# Mutating a minibinder against a MalT-like TPR domain

The target is a MalT-like TPR region domain-containing protein from Burkholderia ubonensis.

Target sequence: MRLCLQRGWLERAKETAAGLAALMPEQPPAPMGSFLETWASWCEVQARLDIATGRSDRAAERLDELKHTFARAGMKYLEARTSLLRALALEQANAHEAASAALEDALRYAQSNGMISSFVDEGEPSLRLLTRWTRDTPDRASIQRAFVDLTCSPRLVR

Starting binder: NKLRRLILQFIAWLEKFKRALIKRLKKLEKILREVEESKEEGEEDGDDDDEIEEIEEAIKQIRKMIKILEDGLEVLEAFAKIYKKKLKKHQ

All structures and outcomes here are computed predictions, and none has been tested experimentally.

## Phenylalanine 10 to threonine, valine 75 to alanine, phenylalanine 79 to lysine

Problem: On the binder's first helix, Phe10 packs against target Trp9, Arg48 and Leu49. On its second, Val75 touches target Arg12, and Phe79 covers target Leu5, Gly8 and Trp9. Is predicted binding an improvement or a regression over the starting design, our initial reference?

Solution: A large regression, with no reliable pose. Removing two aromatic rings and shortening a valine probably strips away too much nonpolar surface, though no single mutation can be blamed.

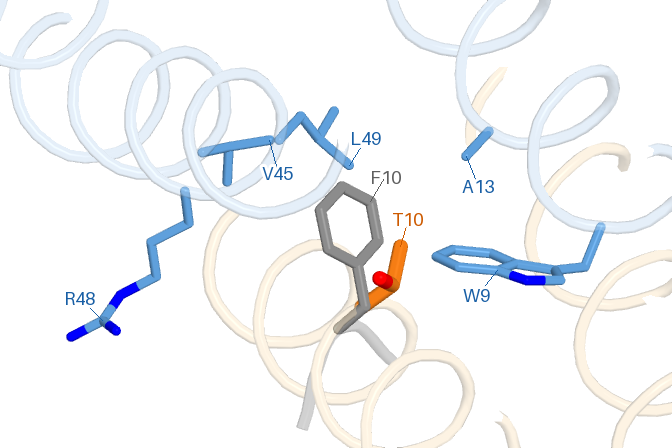
Phenylalanine 10 to threonine near target Trp9, Arg48 and Leu49, with the old side chain gray, the new one orange and target residues blue. Each close-up shows one of several predicted models, with close polar atoms joined by dashes; a bond that most other predictions lack is treated as absent in the text.

## Leucine 3 to methionine, arginine 5 to histidine, glutamine 9 to methionine

Problem: Early in the binder's first helix, Leu3 touches target Gln6 and Trp9, while Arg5 and Gln9 have no steady partners. With these mutations, is binding predicted to drop?

Solution: No, it is predicted to rise sharply, and this variant becomes the reference. Binder Met3 keeps the same neighbors, while His5 and Met9 make no lasting contact, so the contacts leave the gain unexplained.

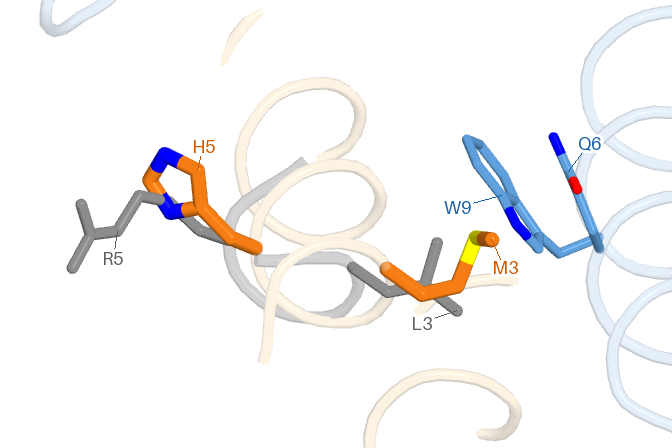
Leucine 3 to methionine and arginine 5 to histidine, with target Gln6 and Trp9.

## Isoleucine 31 to methionine, glutamine 61 to lysine, phenylalanine 79 to lysine

Problem: Binder Ile31 sits off the interface, Gln61 grazes target Leu23, and Phe79 lies against target Gly8 and Trp9. Can I order this variant without expecting to lose binding?

Solution: No, predicted binding falls steeply, and no dependable pose emerges. Position 79 has the most contact to lose, but its effect cannot be separated from the other two.

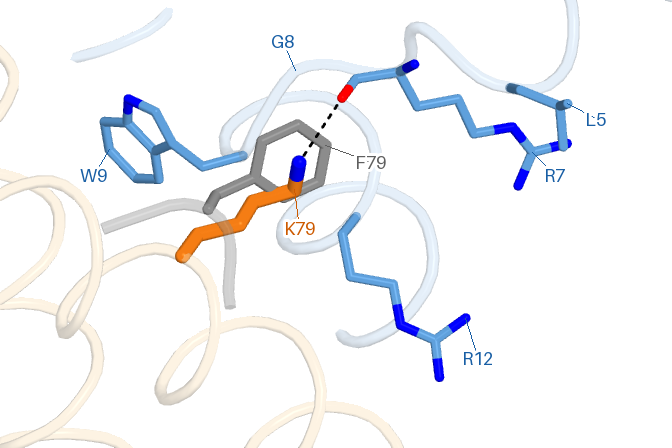
Phenylalanine 79 to lysine beside target Gly8 and Trp9.

## Phenylalanine 10 to isoleucine, arginine 24 to tryptophan, tyrosine 83 to leucine

Problem: Binder Phe10 rests among target Trp9, Arg48, Leu49 and Ala52. Binder Arg24 hydrogen-bonds to target Ser34, and Tyr83 touches target Leu5. Would this variant be a stronger or weaker candidate?

Solution: Much weaker, the prediction suggests, and its placement is uncertain. Isoleucine is hydrophobic but may not fill the space of a flat ring; the other mutations could also contribute.

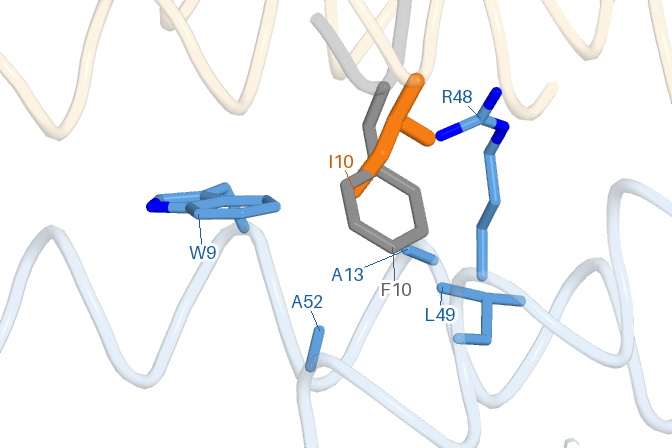
Phenylalanine 10 to isoleucine among target Trp9, Arg48, Leu49 and Ala52.

## Tryptophan 13 to alanine, phenylalanine 17 to leucine, phenylalanine 79 to lysine

Problem: Midway along the binder's first helix, Trp13 leans on target Arg48, and Phe17 on target Leu20, Ser41 and Trp42. Binder Phe79 covers target Gly8 and Trp9. Compared with the reference, does predicted binding improve?

Solution: Yes, and this variant becomes the reference. Binder Ala13 meets target Glu44 and Val45, while Leu17 fits against target Thr38, Ser41, Trp42 and Val45. Binder His5 gains a hydrogen bond to the backbone of target Glu122, and Met9 reaches target Arg48. Smaller side chains may let the helix seat more snugly. Binder Lys79 keeps the ring's partners, so it alone probably does not explain the earlier losses.

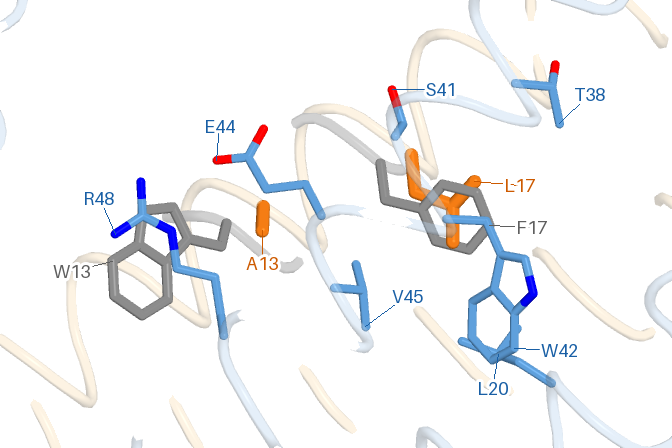
Phenylalanine 17 to leucine and tryptophan 13 to alanine, along target Ser41, Trp42, Glu44 and Val45.

## Asparagine 1 to aspartate, leucine 6 to tyrosine, lysine 16 to arginine

Problem: Binder Asn1 has no steady contact, and Leu6 touches target Trp9 and Ala52. Binder Lys16 touches target Ser41 and forms a salt bridge with target Glu44, near target Arg81. Is predicted binding an improvement or a regression?

Solution: Neither; it is on par, so the reference stays. Binder Tyr6 packs against target Ile51 and Ala52 and hydrogen-bonds to target Gln92. Binder Arg16 keeps the bridge but also nears target Arg48, where repulsion may offset any gain.

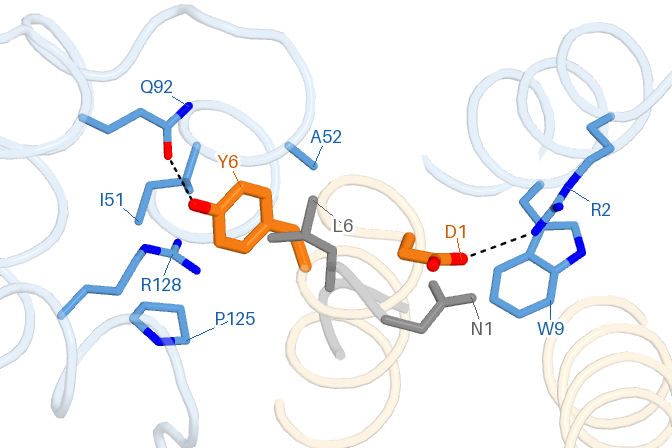
Leucine 6 to tyrosine and asparagine 1 to aspartate, with target Arg2, Ile51, Ala52 and Gln92.

## Phenylalanine 10 to threonine, lysine 16 to arginine, arginine 24 to glutamine

Problem: Binder Phe10 now contacts target Trp9, Ala13, Val45, Arg48 and Leu49. Binder Lys16 pairs with target Glu44, while Arg24 bonds to target Ser34 and touches target Phe35. Is binding predicted to drop?

Solution: Yes, and the reference stands. Binder Thr10 keeps only target Arg48 and Leu49, and Gln24 loses the hydrogen bond. Since binder Arg16 also appears in a level variant, the poorly filled pocket at position 10 is a likelier cause.

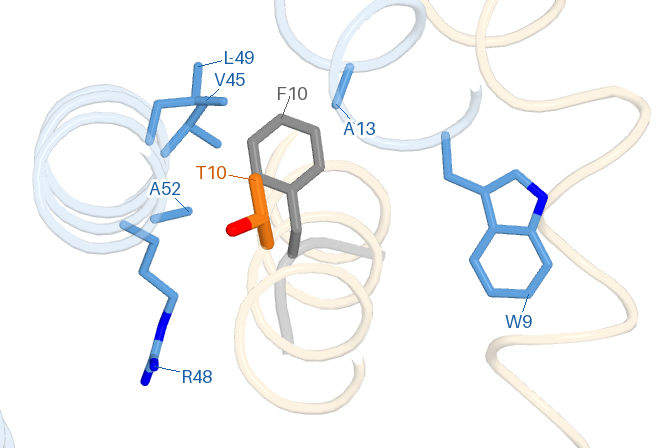
Phenylalanine 10 to threonine amid target Trp9, Ala13, Val45, Arg48 and Leu49.

## Lysine 2 to methionine, isoleucine 7 to valine, aspartate 71 to tyrosine

Problem: Binder Lys2 has no regular partner, Ile7 touches target Trp9, and Asp71 makes a backbone hydrogen bond with target Arg12. Can I order this variant without expecting to lose binding?

Solution: Yes, predicted binding holds steady, and the reference is unchanged. Binder Met2 finds target Pro125, Val7 still reaches target Trp9, and Tyr71 loses contact. Small gains and losses may cancel.

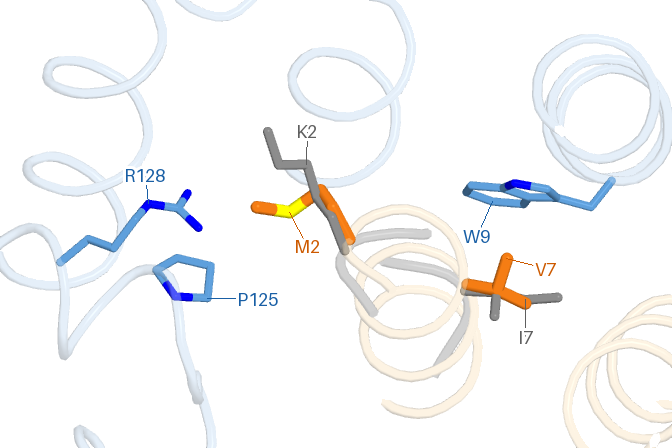
Isoleucine 7 to valine and lysine 2 to methionine, with target Trp9 and Pro125.

## Phenylalanine 10 to leucine, leucine 21 to phenylalanine, glutamine 61 to serine

Problem: Binder Phe10 fills the pocket between target Trp9 and Leu49, Leu21 touches target Thr38, and Gln61 skims target Leu23. Would this be a stronger or weaker candidate?

Solution: Weaker, by prediction, so we keep the reference. Binder Phe21 adds contact with target Met24, but Leu10 loses target Trp9 and Val45. As with threonine, the smaller side chain seems unable to span the pocket.

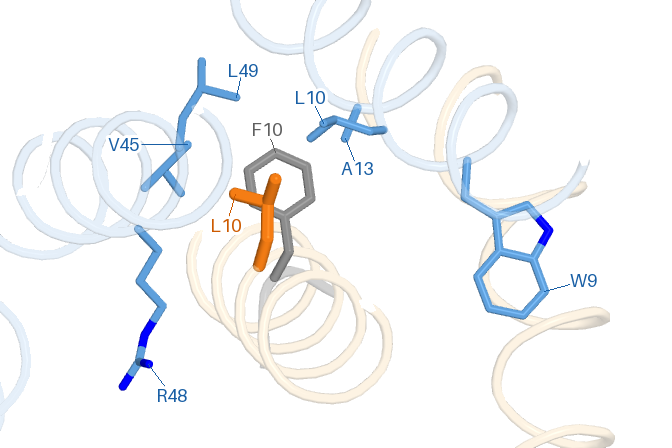
Phenylalanine 10 to leucine near target Trp9, Ala13, Val45 and Leu49.

## Leucine 6 to tyrosine, isoleucine 7 to methionine, lysine 86 to tyrosine

Problem: Binder Leu6 and Ile7 both touch target Trp9, with Leu6 also meeting target Ala52. Binder Lys86, late in the second helix, has no steady contact. Does predicted binding improve on the reference?

Solution: Yes, and this variant takes over as the reference. Binder Tyr6 again reaches target Ile51, Ala52 and Gln92, Met7 stays on target Trp9, and Tyr86 covers target Met1, Arg2 and Leu5. Binder Ile11 and Leu76 also gain contacts with target Trp9. Broader packing probably helps, but Tyr6 earlier came with no net gain, so the credit stays with the combination.

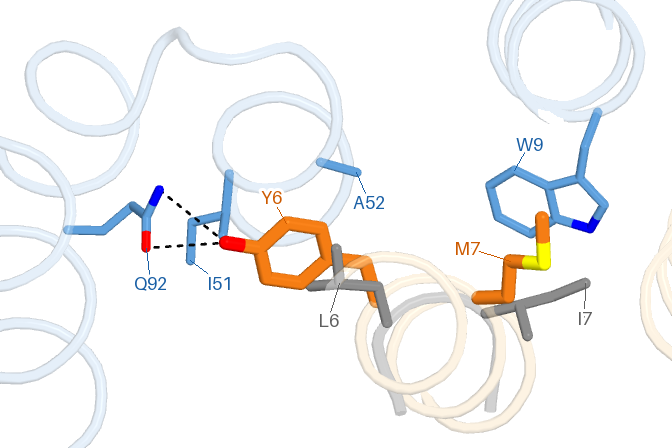
Leucine 6 to tyrosine and isoleucine 7 to methionine, with target Trp9, Ile51, Ala52 and Gln92.

## Alanine 13 to isoleucine, glutamine 61 to isoleucine, glycine 72 to tyrosine

Problem: Binder Ala13 sits against target Val45. On the binder's second helix, Gln61 brushes target Leu23, and Gly72 brushes target Arg12 and Thr16. Is predicted binding an improvement or a regression?

Solution: A large regression, leaving the reference in place. All three new residues gain contacts: binder Ile13 reaches target Ser41, Glu44 and Arg48, and Tyr72 hydrogen-bonds to the target backbone. Yet binder Phe10 loses target Arg48, and Ile11 loses target Trp9. The added bulk may wedge established packing apart.

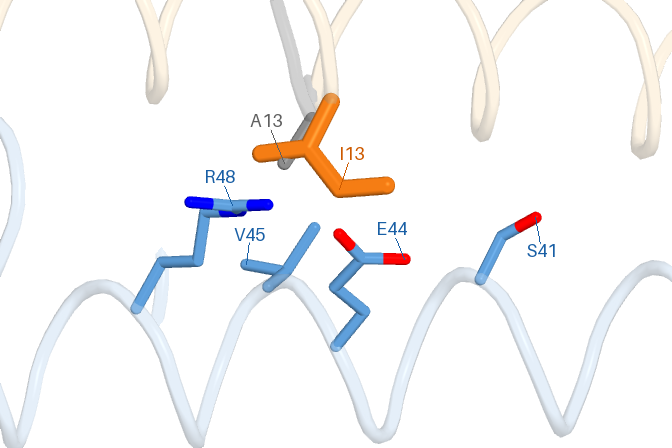
Alanine 13 to isoleucine facing target Ser41, Glu44, Val45 and Arg48.

## Alanine 20 to proline, leucine 69 to histidine, leucine 76 to tyrosine

Problem: Binder Ala20 touches target Glu37 and Thr38, Leu69 meets target Leu20, and Leu76 nestles against target Trp9, Arg12 and Ala13. Is binding predicted to drop?

Solution: Yes, steeply, with no credible pose; the reference remains. Proline can break a helix, histidine brings polarity to a greasy contact, and tyrosine may be too large. Any could be responsible.

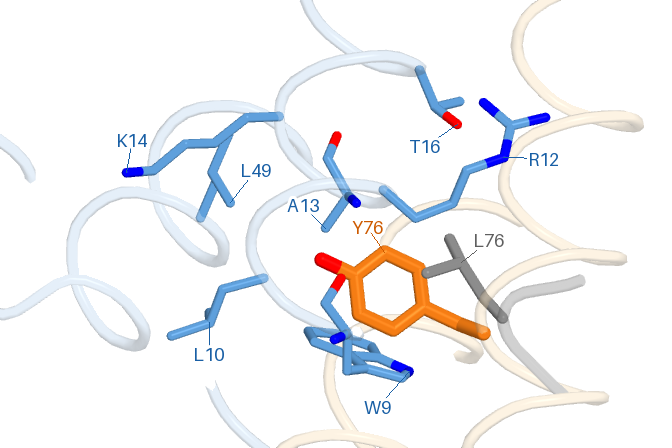
Leucine 76 to tyrosine near target Trp9, Arg12 and Ala13, with the variant overlaid on the reference pose.

## Arginine 24 to glutamine, glutamate 53 to lysine, tyrosine 86 to glutamate

Problem: Binder Arg24 engages target Ser34 and Phe35, Glu53 is off the interface, and Tyr86 covers target Met1, Arg2 and Leu5. Can I order this variant without expecting to lose binding?

Solution: Yes, binding is predicted to hold, and the reference stays. This time binder Gln24 preserves both interactions, and Glu86 retains target Met1 and Leu5. The ring at position 86 appears dispensable.

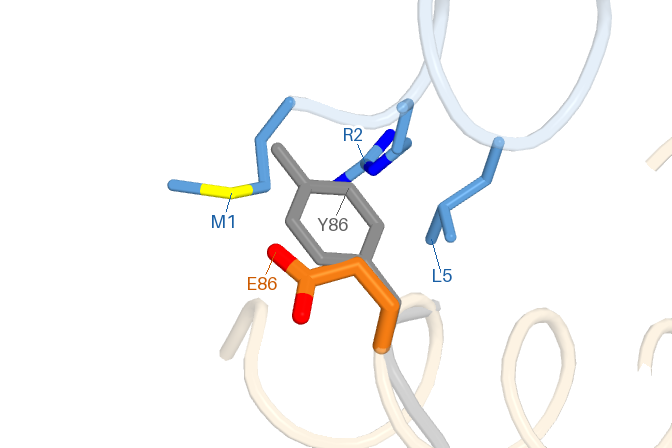
Tyrosine 86 to glutamate beside target Met1, Arg2 and Leu5.

## Phenylalanine 10 to serine, leucine 14 to lysine, leucine 87 to lysine

Problem: Binder Phe10 occupies its pocket beside target Trp9, Leu14 packs against target Thr16 and Val45, and Leu87 grazes target Arg2. Would this be a stronger or weaker candidate?

Solution: Far weaker in the prediction, so the reference stands. The binder adopts another pose, with Ser10 only skimming target Thr38, and Lys14 skimming target Glu37, Ser41 and Trp42. Making neighboring hydrophobic anchors polar probably undoes the original fit.

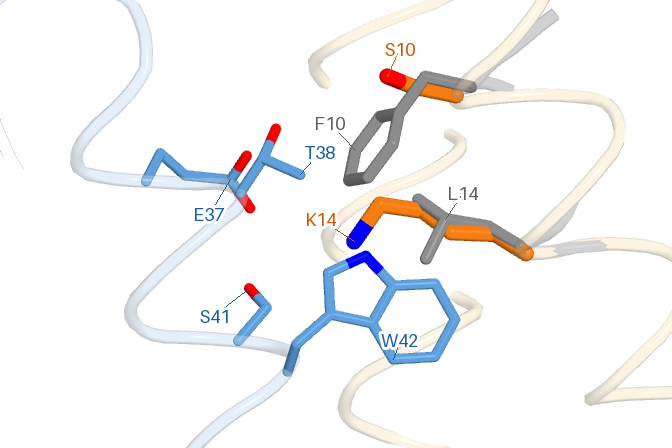
Phenylalanine 10 to serine and leucine 14 to lysine near target Thr38 and Trp42, with the old binder overlaid on the new pose.

## Histidine 5 to glutamine, tyrosine 6 to leucine, leucine 14 to glutamine

Problem: Binder His5 bonds to the backbone of target Glu122 and touches target Pro125. Binder Tyr6 engages target Ile51, Ala52 and Gln92, and Leu14 meets target Thr16 and Val45. Does predicted binding improve?

Solution: No, it declines, and we keep the reference. Both hydrogen bonds disappear, binder Leu6 returns to target Trp9, and Gln14 loses target Thr16. Lost polar links and poorer packing at position 14 are both plausible causes.

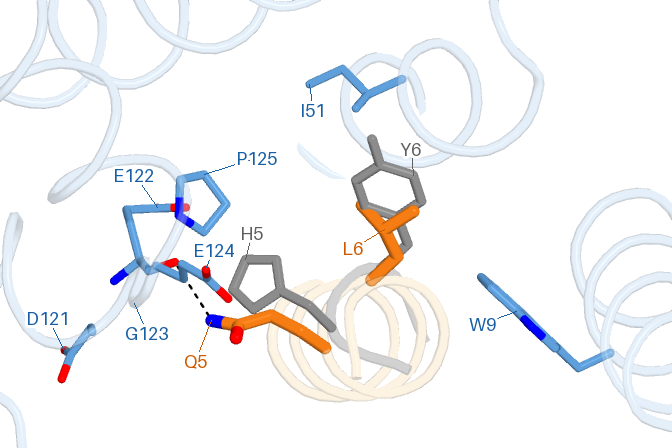
Tyrosine 6 to leucine and histidine 5 to glutamine, with target Trp9, Ile51, Glu122 and Pro125.

## Methionine 7 to phenylalanine, arginine 24 to serine, aspartate 71 to tryptophan

Problem: Binder Met7 lies on target Trp9, Arg24 engages target Ser34 and Phe35, and Asp71 just reaches target Arg12. Is predicted binding an improvement or a regression?

Solution: A regression, so the reference holds. Binder Ser24 hydrogen-bonds to target Thr38 instead, and Trp71 packs against target Arg12 and Glu15. Binder Phe7 keeps target Trp9, but Ile11 loses it and Leu76 loses its hydrogen bond there. The new rings may disturb this cluster.

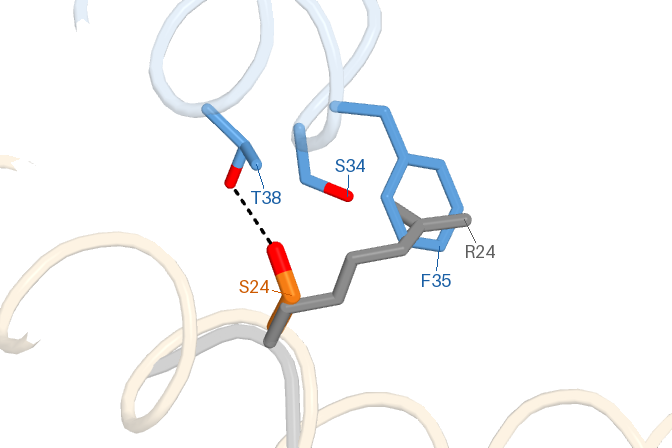
Arginine 24 to serine near target Ser34, Phe35 and Thr38.

## Tyrosine 6 to tryptophan, methionine 7 to tryptophan, leucine 17 to glutamine

Problem: Binder Tyr6 engages target Ile51, Ala52 and Gln92, Met7 touches target Trp9, and Leu17 sits among target Met24, Ser41, Trp42 and Val45. Is binding predicted to drop?

Solution: Yes, sharply, and the reference is retained. In a different pose, both new tryptophans land on target Phe35, and binder Gln17 bonds to target Gln46 and the Leu23 backbone. Oversized rings and a polar group in a nonpolar pocket may together dislodge the helix.

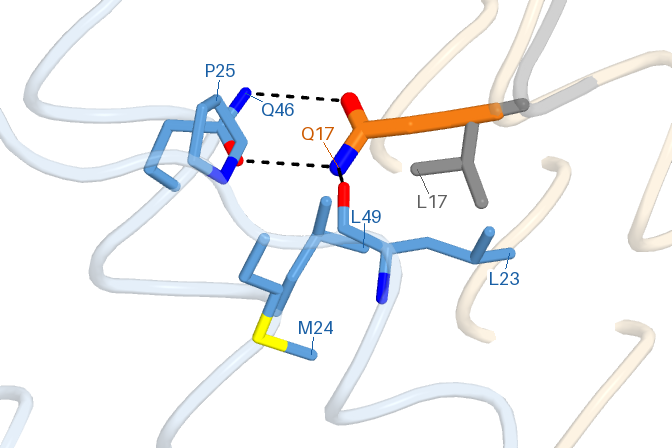
Leucine 17 to glutamine near target Leu23 and Gln46, with the old binder overlaid on the new pose.

## Histidine 5 to glutamine, isoleucine 82 to leucine, tyrosine 86 to phenylalanine

Problem: Binder His5 engages target Glu122 and Pro125, Ile82 brushes target Leu5, and Tyr86 covers target Met1, Arg2 and Leu5. Can I order this variant without expecting to lose binding?

Solution: Yes, predicted binding stays level, as does our choice of reference. Binder Gln5 keeps the hydrogen bond here, Phe86 matches tyrosine's contacts, and Leu82 gives up only a faint touch. Neither histidine's ring nor tyrosine's hydroxyl seems essential.

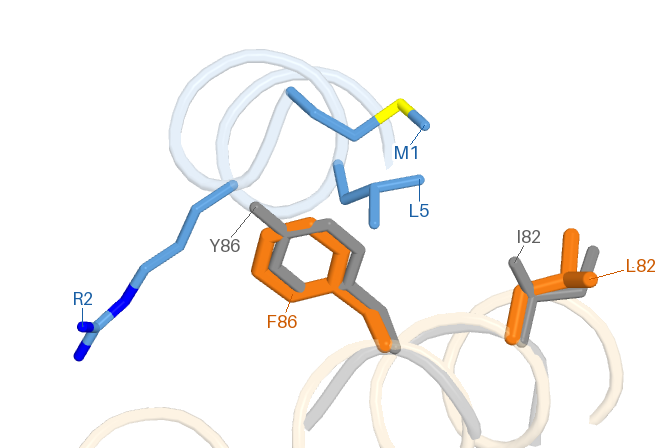
Tyrosine 86 to phenylalanine and isoleucine 82 to leucine, with target Met1, Arg2 and Leu5.

## The final design

The best design is the variant that introduces Tyr6, Met7 and Tyr86, carrying forward Met3, His5, Met9, Ala13, Leu17 and Lys79. Its interface is modelled confidently, and its predicted binding is far better than the starting design's.

Final binder: NKMRHYMLMFIAALEKLKRALIKRLKKLEKILREVEESKEEGEEDGDDDDEIEEIEEAIKQIRKMIKILEDGLEVLEAKAKIYKKYLKKHQ

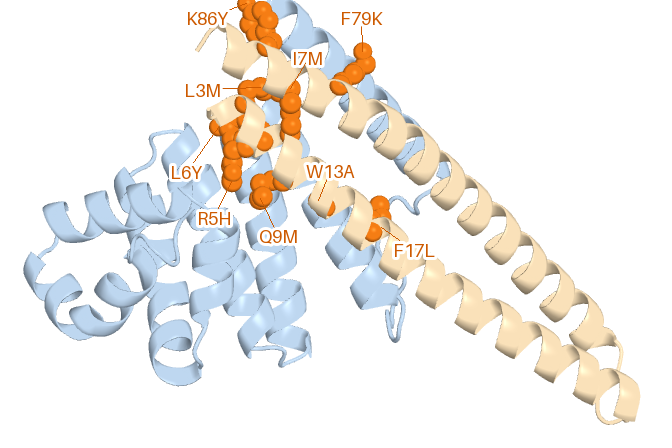
The final complex, with the target pale blue, the binder pale orange and side chains that differ from the start as orange spheres.

## What this target wants

The predictions favor a nonpolar stripe along the binder's first helix. Phe10 is central, spanning target Trp9, Ala13, Val45, Arg48 and Leu49; every variant replacing it fares worse, though always alongside other mutations. Nearby, the favored binder residues are a small alanine at 13, leucines at 14 and 17, and medium-sized hydrophobics at 3, 7 and 11 around target Trp9. On the binder's second helix, Met65, Ile68 and Leu69 cover target Leu20, while Leu76 presses on target Trp9.

Polar contacts frame this core. Binder Lys16 and Lys23 pair with target Glu44 and Glu37, and binder Tyr6 bonds to target Gln92. Binder positions 5 and 24 suit hydrogen-bonding side chains, and position 86 is permissive.

The predictions argue against shrinking binder Phe10, making positions 14 or 17 polar, placing proline mid-helix, or crowding snug sites such as 13, 72 and 76. Extra contacts seem to help only when the existing packing survives.